# Changes to a minibinder against an OB-fold protein

The target was an OB-fold nucleic acid binding domain-containing protein from unclassified Acidobacteriota.

Target sequence: MTRRYWGFVVVFCGLLVTTRPALAHHSLNSEFQMGKPTELKGILTKVEWDNPHVFWYLDVKDASGNAARWSVEGLPPSYLHRSGVSRTDMLALVGKEVTIHGRLAKDGSKLMFGLDFVLPDGRVIPVGPKAGDDNP

Starting minibinder sequence: SPLRELTRVDFAALSDEELDRYWQYAMHDREVKDALDRAEDGTDPEADAVFRAFVALYYVVFRRAFQQ

Folding the sequences together gives this model.
Amino acid sequence: MTRRYWGFVVVFCGLLVTTRPALAHHSLNSEFQMGKPTELKGILTKVEWDNPHVFWYLDVKDASGNAARWSVEGLPPSYLHRSGVSRTDMLALVGKEVTIHGRLAKDGSKLMFGLDFVLPDGRVIPVGPKAGDDNP
Amino acid sequence: SPLRELTRVDFAALSDEELDRYWQYAMHDREVKDALDRAEDGTDPEADAVFRAFVALYYVVFRRAFQQ
């Protein structure tokens, strides 16, 4: 066995410990309510432009007016860049109010899988796959 | 290797359980992440193959999720 096998086995075992039987269901369907379109409106506070997912963080006021921080998971940076969505474009939105359409996490956490952003001026920035899209 | 295997898979042909195993691997594996990082400039054919596989995986998983 090579050192690559040992390192791979250790990482794989660590992932198995963190991905016990509750993760035997479909990846997106087991993590997100893919059949329930949802929107969040709030102030974009941070962008993490990193593989394997871009993350956006939003301050969203609940029904009581209290701000809560939401995480929005997206596609890889290279995918977004290929589709015309740059790191600079997304960073320019920090501090601004945006609406994000997506699907909420099943586990009740403040996590969304993001599909598109709607800016105050009405522009729509697609950041995820759309229903009916073919594999590029 | 598991990384090279990923680049050969026809994800559309997999069972949902098999697809989920590849998803968990791709989302959490360090070598996959490193390959995606190297794929940014498009000059590494092996890294580009991993990127293309990662995108194909995303689309199959997403398409199935919308069918439900």

All structures and effects on binding were computed with a model, and none was measured experimentally.

## 1. Ala56Leu and Tyr58Thr

Combining Ala56Leu and Tyr58Thr in binder helix 4 was predicted to be damaging relative to the starting design, the first incumbent. Tyr58 had hydrogen-bonded to target His53 and packed against His53, Leu75 and Phe113, whereas Ala56 had only grazed target Asn135. Threonine was probably too short to replace the ring, but the new binder could not be placed reliably, and this design alone did not separate the changes.

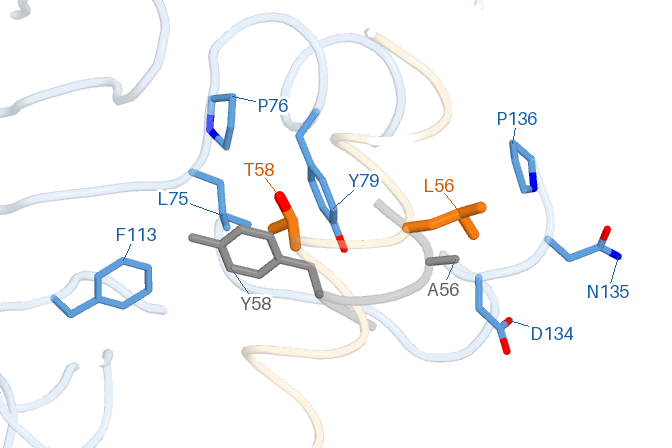
Tyr58Thr and Ala56Leu near target Leu75, Phe113 and Asn135, with old side chains gray, new ones orange and target residues blue. Dashes in these pictures mark polar contacts in a single prediction; the text follows the consensus of the predictions, so the two can differ.

## 2. Lys33Trp and Ala56Gly

Predicted binding was weaker with Lys33Trp and Ala56Gly. Lys33, in binder helix 3, had formed a salt bridge with target Asp50 and rested against Asn51. Tryptophan cannot supply that charge, and glycine tends to destabilize helices, so either change could have contributed. The modelled complex was too uncertain to show new contacts.

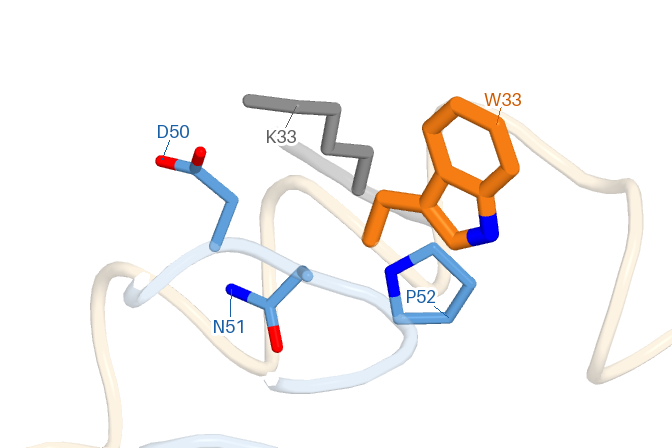
Lys33Trp beside target Asp50, Asn51 and Pro52.

## 3. Ala56Leu

Ala56Leu alone was predicted to be tolerated, with no clear gain, and the starting design remained the incumbent. Leucine packed against target Asn135, which alanine had scarcely reached. Because this position accepted the larger side chain, the loss in design 1 most likely came from Tyr58Thr.

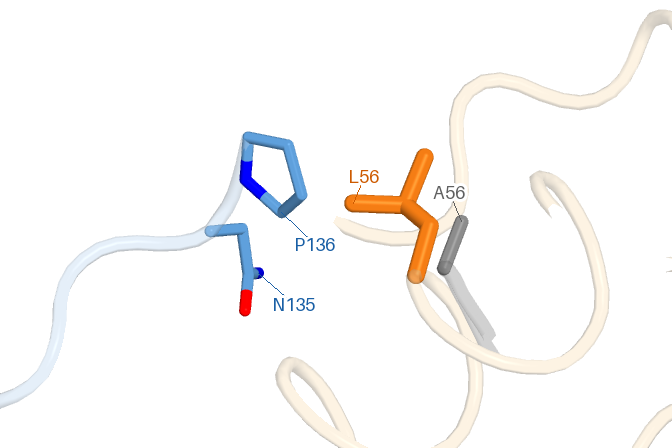
Ala56Leu next to target Asn135 and Pro136.

## 4. Asp16Ser

Asp16Ser, in binder helix 2, left predicted affinity essentially unchanged and was not retained. Neither side chain made a lasting contact with the target, which suggested that the negative charge mattered little to the interface. Elsewhere, binder Phe66 gained packing against target Lys130, without evident benefit.

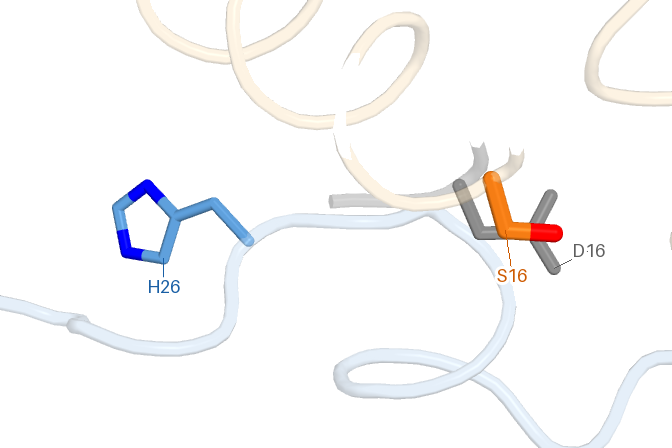
Asp16Ser shown with target His26.

## 5. Trp23Gln and Val55Ser

Together, Trp23Gln and Val55Ser were expected to hurt binding. Trp23 in binder helix 2 had lain against target Leu28, and Val55 in helix 4 against target Tyr79 and Pro136. Polar replacements were presumably poorer partners for these largely nonpolar surfaces. No dependable binding arrangement emerged, and the share of each change remained unknown.

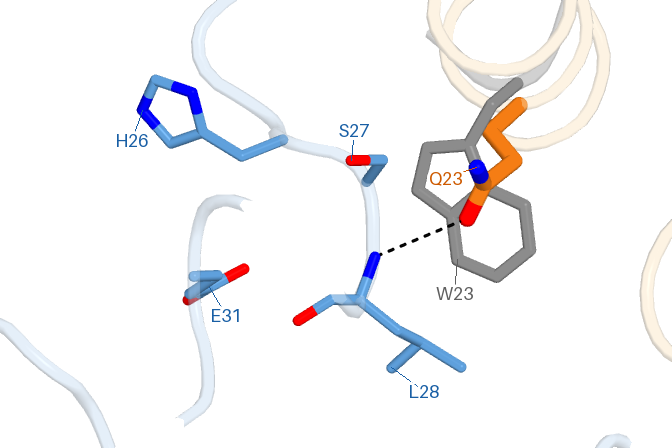
Trp23Gln with target His26, Ser27, Leu28 and Glu31.

## 6. Arg30Lys and Tyr59Phe

Predicted affinity increased with Arg30Lys and Tyr59Phe, and this design became the incumbent. Binder position 30, in helix 3, had no persistent target contact before or after. In helix 4, Tyr59 had hydrogen-bonded to target Tyr79 and lain along Pro129 and the stretch from Asp133 to Pro136. Phe59 instead packed against target Leu75, Tyr79 and Pro129.

Removing the hydroxyl may have let the ring settle into more hydrophobic surroundings, although Tyr59Phe was not tested alone. The gain came despite lost hydrogen bonds from binder Tyr58 to target His53 and from binder Arg63 to the backbone of target Asp133.

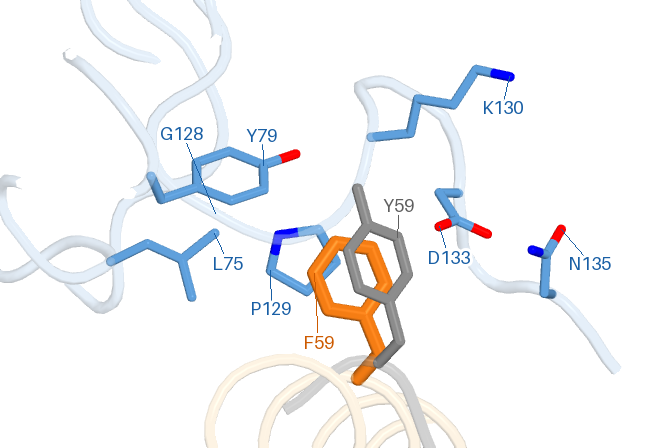
Tyr59Phe among target Leu75, Tyr79, Pro129 and Asp133.

## 7. Phe62Glu and Arg63Asp

The helix 4 changes Phe62Glu and Arg63Asp weakened predicted binding compared with the new incumbent. Phe62 had covered target Met34, Phe113, Leu115 and Pro129. Glutamate kept only Pro129 of these, while forming a salt bridge with target Arg103. Asp63 lost the contact that arginine had made with target Asn135. The new ion pair apparently could not compensate for the combined loss of packing.

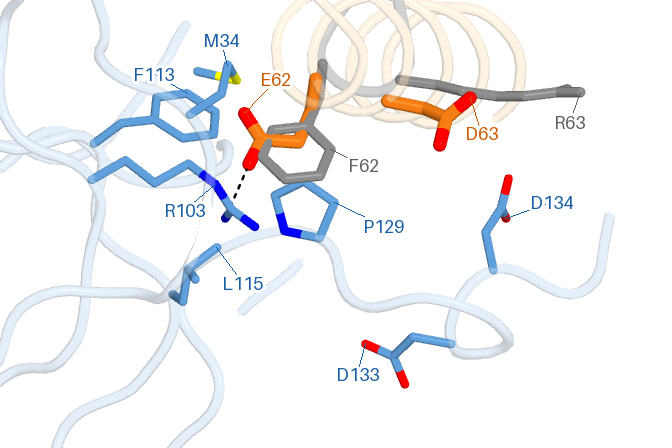
Phe62Glu and Arg63Asp with target Met34, Arg103, Phe113, Leu115 and Pro129.

## 8. Leu36Val

Leu36Val, in binder helix 3, was predicted to be damaging. Leucine had packed against target Asn51 and Pro52; valine kept Asn51 and gained a backbone hydrogen bond to Ser78, but no longer reached Pro52. Binder Glu40 and Tyr58 picked up contacts, while Trp23 and Met27 lost theirs with target Leu28 and His53, respectively. The shorter, β-branched side chain may have altered how the helices sat on the target.

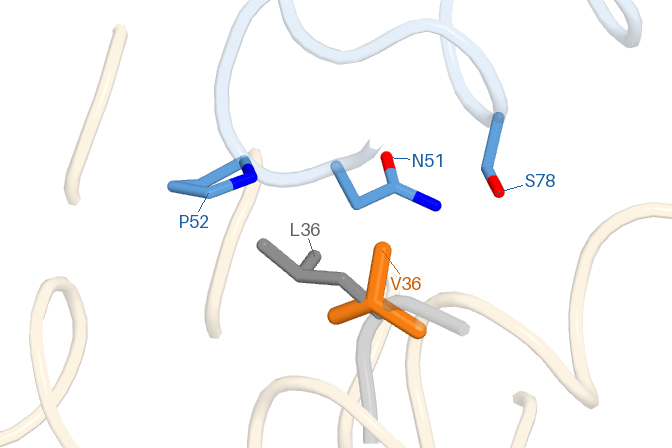
Leu36Val beside target Asn51, Pro52 and Ser78.

## 9. Phe59Glu and Phe66Tyr

Predicted affinity decreased when Phe59Glu was paired with Phe66Tyr in binder helix 4. Glu59 gave up the packing against target Leu75 and Tyr79 and only brushed Pro129. Tyr66 engaged more of the target than phenylalanine had, contacting Met34, Pro129, Lys130 and Ala131 and hydrogen-bonding to the Pro129 backbone. Placing a charge at the hydrophobic site around binder position 59 plausibly outweighed these additions, though neither change was isolated.

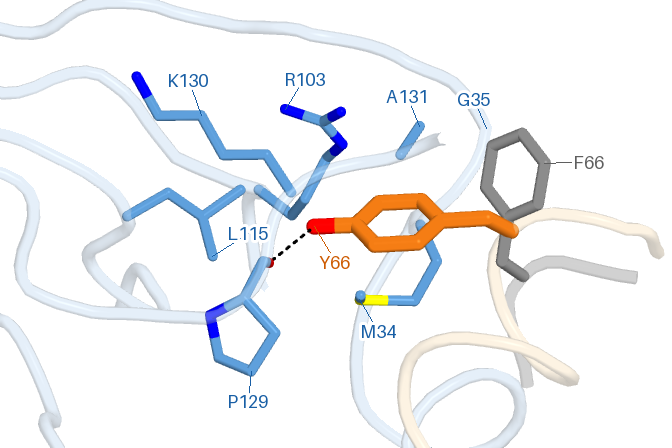
Phe66Tyr near target Met34, Pro129, Lys130 and Ala131.

## 10. Phe66Met

Phe66Met was predicted to be strongly advantageous and was carried into the incumbent. Near the end of binder helix 4, phenylalanine had made only glancing contact with target Met34 and Arg103, whereas methionine packed against Met34. Its flexible chain may have fitted this surface better than a rigid ring. Binder Gln24 also gained a hydrogen bond to the backbone of target His26, while binder Trp23 lost its packing on target Leu28. These modest differences did not fully explain so large a gain.

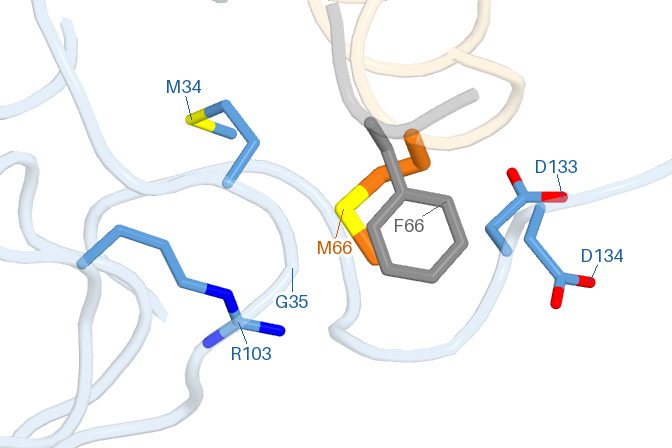
Phe66Met with target Met34, Gly35 and Arg103.

## 11. Trp23Val and Tyr58Ile

With Trp23Val and Tyr58Ile, predicted binding was much weaker. Binder Tyr58 had hydrogen-bonded to the backbone of target Gly74 and packed against Leu75, Phe113 and Pro129; isoleucine merely skimmed Leu75. Binder Trp23 had only marginal contacts to lose, although the hydrogen bond from neighboring Gln24 to target His26 also disappeared. As in design 1, the evidence pointed to a need for tyrosine's reach at position 58, without excluding a cost from the other change.

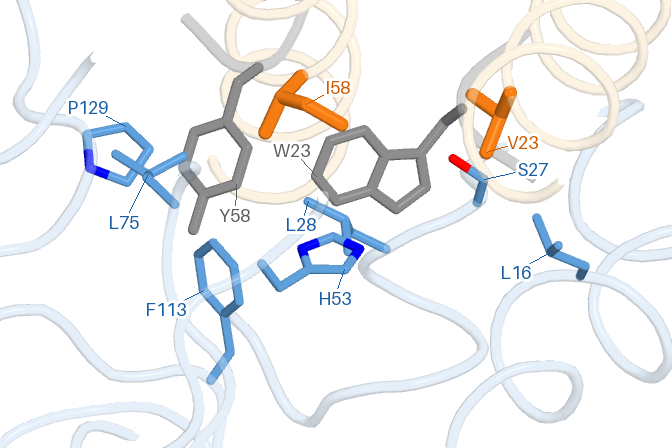
Tyr58Ile and Trp23Val with target Leu28, His53, Leu75, Phe113 and Pro129.

## 12. Phe54Val and Phe62Leu

Phe54Val and Phe62Leu, both in binder helix 4, were expected to hurt binding severely. Phe54 had rested on target Pro52 and Pro76, but valine kept just a faint contact with Pro76. Leu62 retained target Leu28, Phe113 and Pro129 while losing Met34, Leu115 and Lys130. Both replacements were nonpolar, which suggested that ring size and shape mattered beyond hydrophobicity at one or both positions.

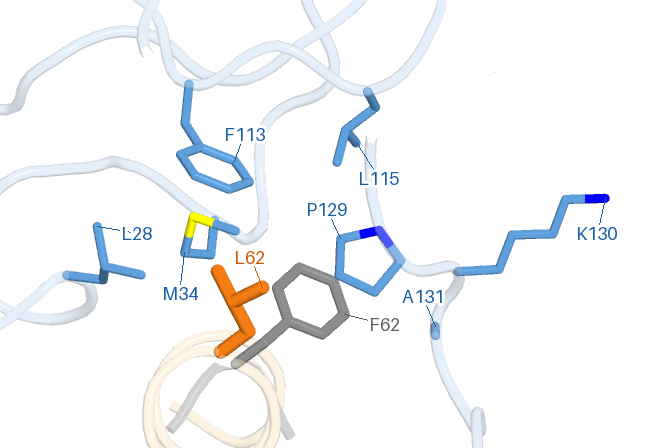
Phe62Leu among target Leu28, Met34, Phe113, Leu115 and Pro129.

## 13. Phe54Tyr and Ala56Val

Phe54Tyr with Ala56Val was expected to help binding, and both changes entered the incumbent. Binder Tyr54 preserved the packing against target Pro52 and Pro76 and added packing and a hydrogen bond with His53. Val56 reached target Pro136, where alanine had lacked a stable contact. Either addition could have explained the gain, since each extended the contact made by helix 4.

Charge interactions also shifted. Binder Arg63 formed a salt bridge with target Asp134, while target Asp50 lost both its salt bridge with binder Lys33 and its unfavorable closeness to binder Asp37.

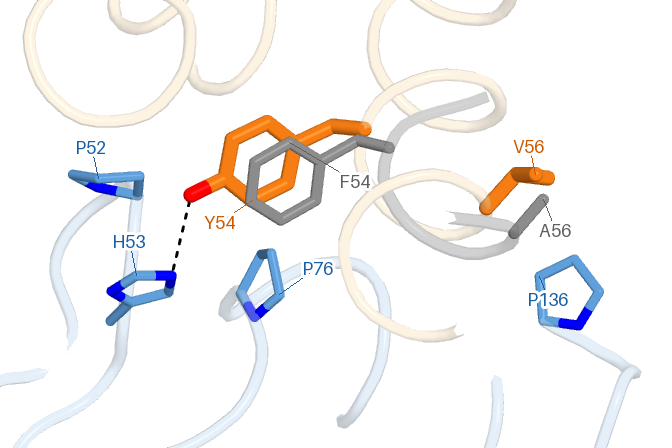
Phe54Tyr and Ala56Val with target Pro52, His53, Pro76 and Pro136.

## 14. Leu36Ser and Phe51Leu

Predicted affinity decreased sharply with Leu36Ser and Phe51Leu. Binder Ser36 made backbone hydrogen bonds to target Asn51 and Ser78 but lost Pro52. In binder helix 4, Phe51 had packed against target Ser78, Tyr79 and Arg82, whereas leucine contacted Pro76 and Ser78. Binder Tyr54 also lost its packing on target Pro52. The added hydrogen bonds seemingly did not replace the surface covered by the larger side chains.

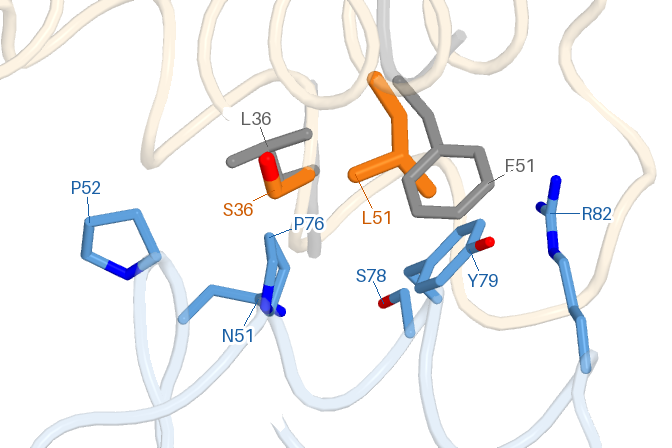
Phe51Leu and Leu36Ser near target Asn51, Pro52, Ser78, Tyr79 and Arg82.

## 15. Asp16Leu and Met66Phe

The combination of Asp16Leu and Met66Phe was predicted to be highly damaging. Binder position 16 again made no sustained target contact. The restored Phe66 traded methionine's packing against target Met34 for slight contacts with Asn29, Met34 and Arg103. This mirrored design 10 and made the reversal the likelier cause, especially as position 16 had tolerated serine, though leucine there was not tested alone.

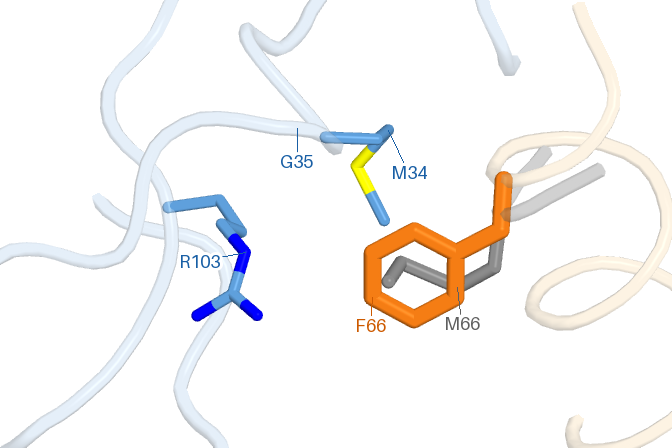
Met66Phe beside target Met34, Gly35 and Arg103.

## 16. Leu36Ala

Leu36Ala alone made predicted binding far weaker. Alanine touched target Asn51 but not Pro52, and the binder shifted on the target. Some new contacts formed, but target Arg82 lost its backbone hydrogen bond with binder Ala39 and its salt bridge with binder Asp48. Valine, serine and alanine had all failed to reach Pro52, suggesting that leucine's length helped hold the binder in position.

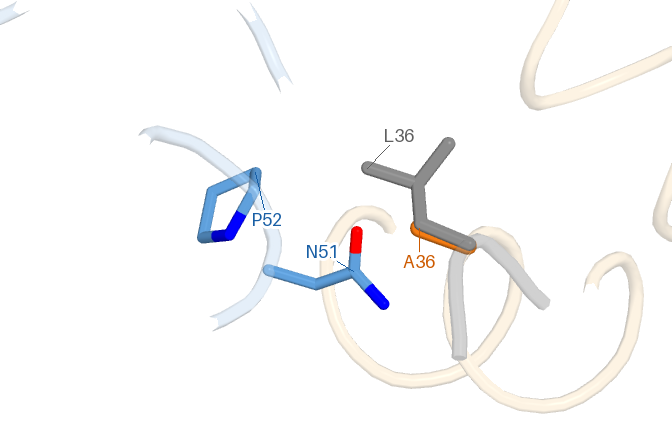
Leu36Ala next to target Asn51 and Pro52.

## 17. Gln24Lys and Arg63Leu

Gln24Lys and Arg63Leu together decreased predicted affinity. Gln24, in binder helix 2, had packed against target His26 and hydrogen-bonded to its backbone, whereas lysine only grazed target Ala24 and His25. Leu63 lost the salt bridge with target Asp134 and found no steady partner. Each change removed a polar interaction, so either or both may have been responsible.

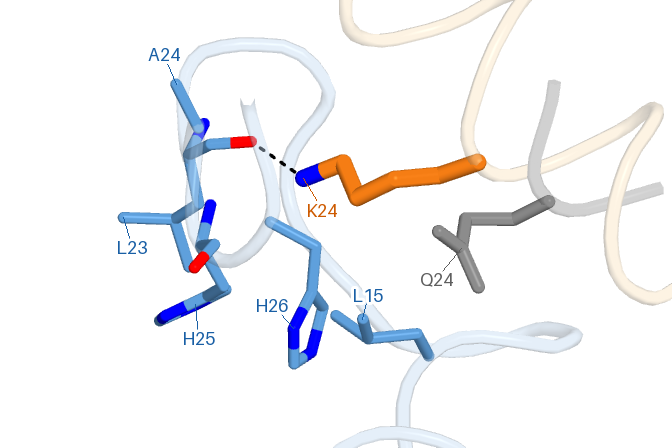
Gln24Lys with target Ala24, His25 and His26.

## The best design and what the target favors

Design 13 was the best overall, with much stronger predicted binding than the starting design and a confidently modelled interface. It carried Arg30Lys, Phe54Tyr, Ala56Val, Tyr59Phe and Phe66Met.

Final sequence: SPLRELTRVDFAALSDEELDRYWQYAMHDKEVKDALDRAEDGTDPEADAVFRAYVVLYFVVFRRAMQQ

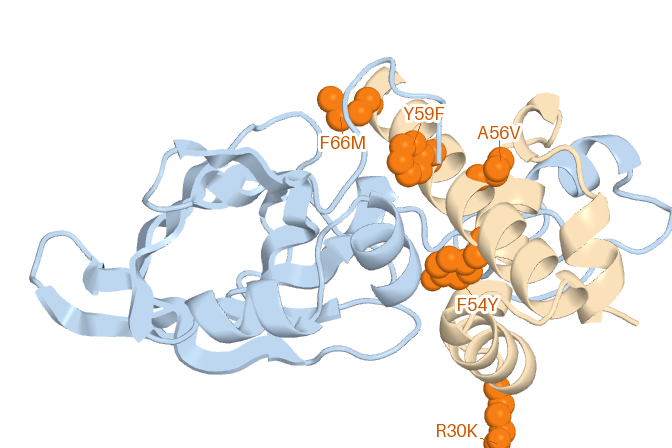
The whole final complex, with the target pale blue, the binder pale orange and side chains that differ from the start as orange spheres.

The predictions favored an aromatic face on binder helix 4, although the evidence came from paired changes. Phe51 lay against target Tyr79 and Arg82, and Tyr54 against target Pro52, His53 and Pro76. Binder Tyr58, Phe59 and Phe62 together covered the hydrophobic surface around target Leu75, Phe113, Leu115 and Pro129. Single changes gave the clearest support to leucine at binder position 36, reaching target Pro52, and to methionine over phenylalanine at position 66, against target Met34.

Around this core, the favored design had polar partners: binder Gln24 for the target His26 backbone, binder Asp48 for target Arg82, and binder Arg63 for target Asp134. Binder positions 16, 30 and 56 accepted some variation. The predictions argued against shortening Leu36, replacing the core rings with smaller or acidic side chains, and making positions 23 and 55 polar together. New hydrogen bonds or salt bridges did not rescue designs that gave up the core packing.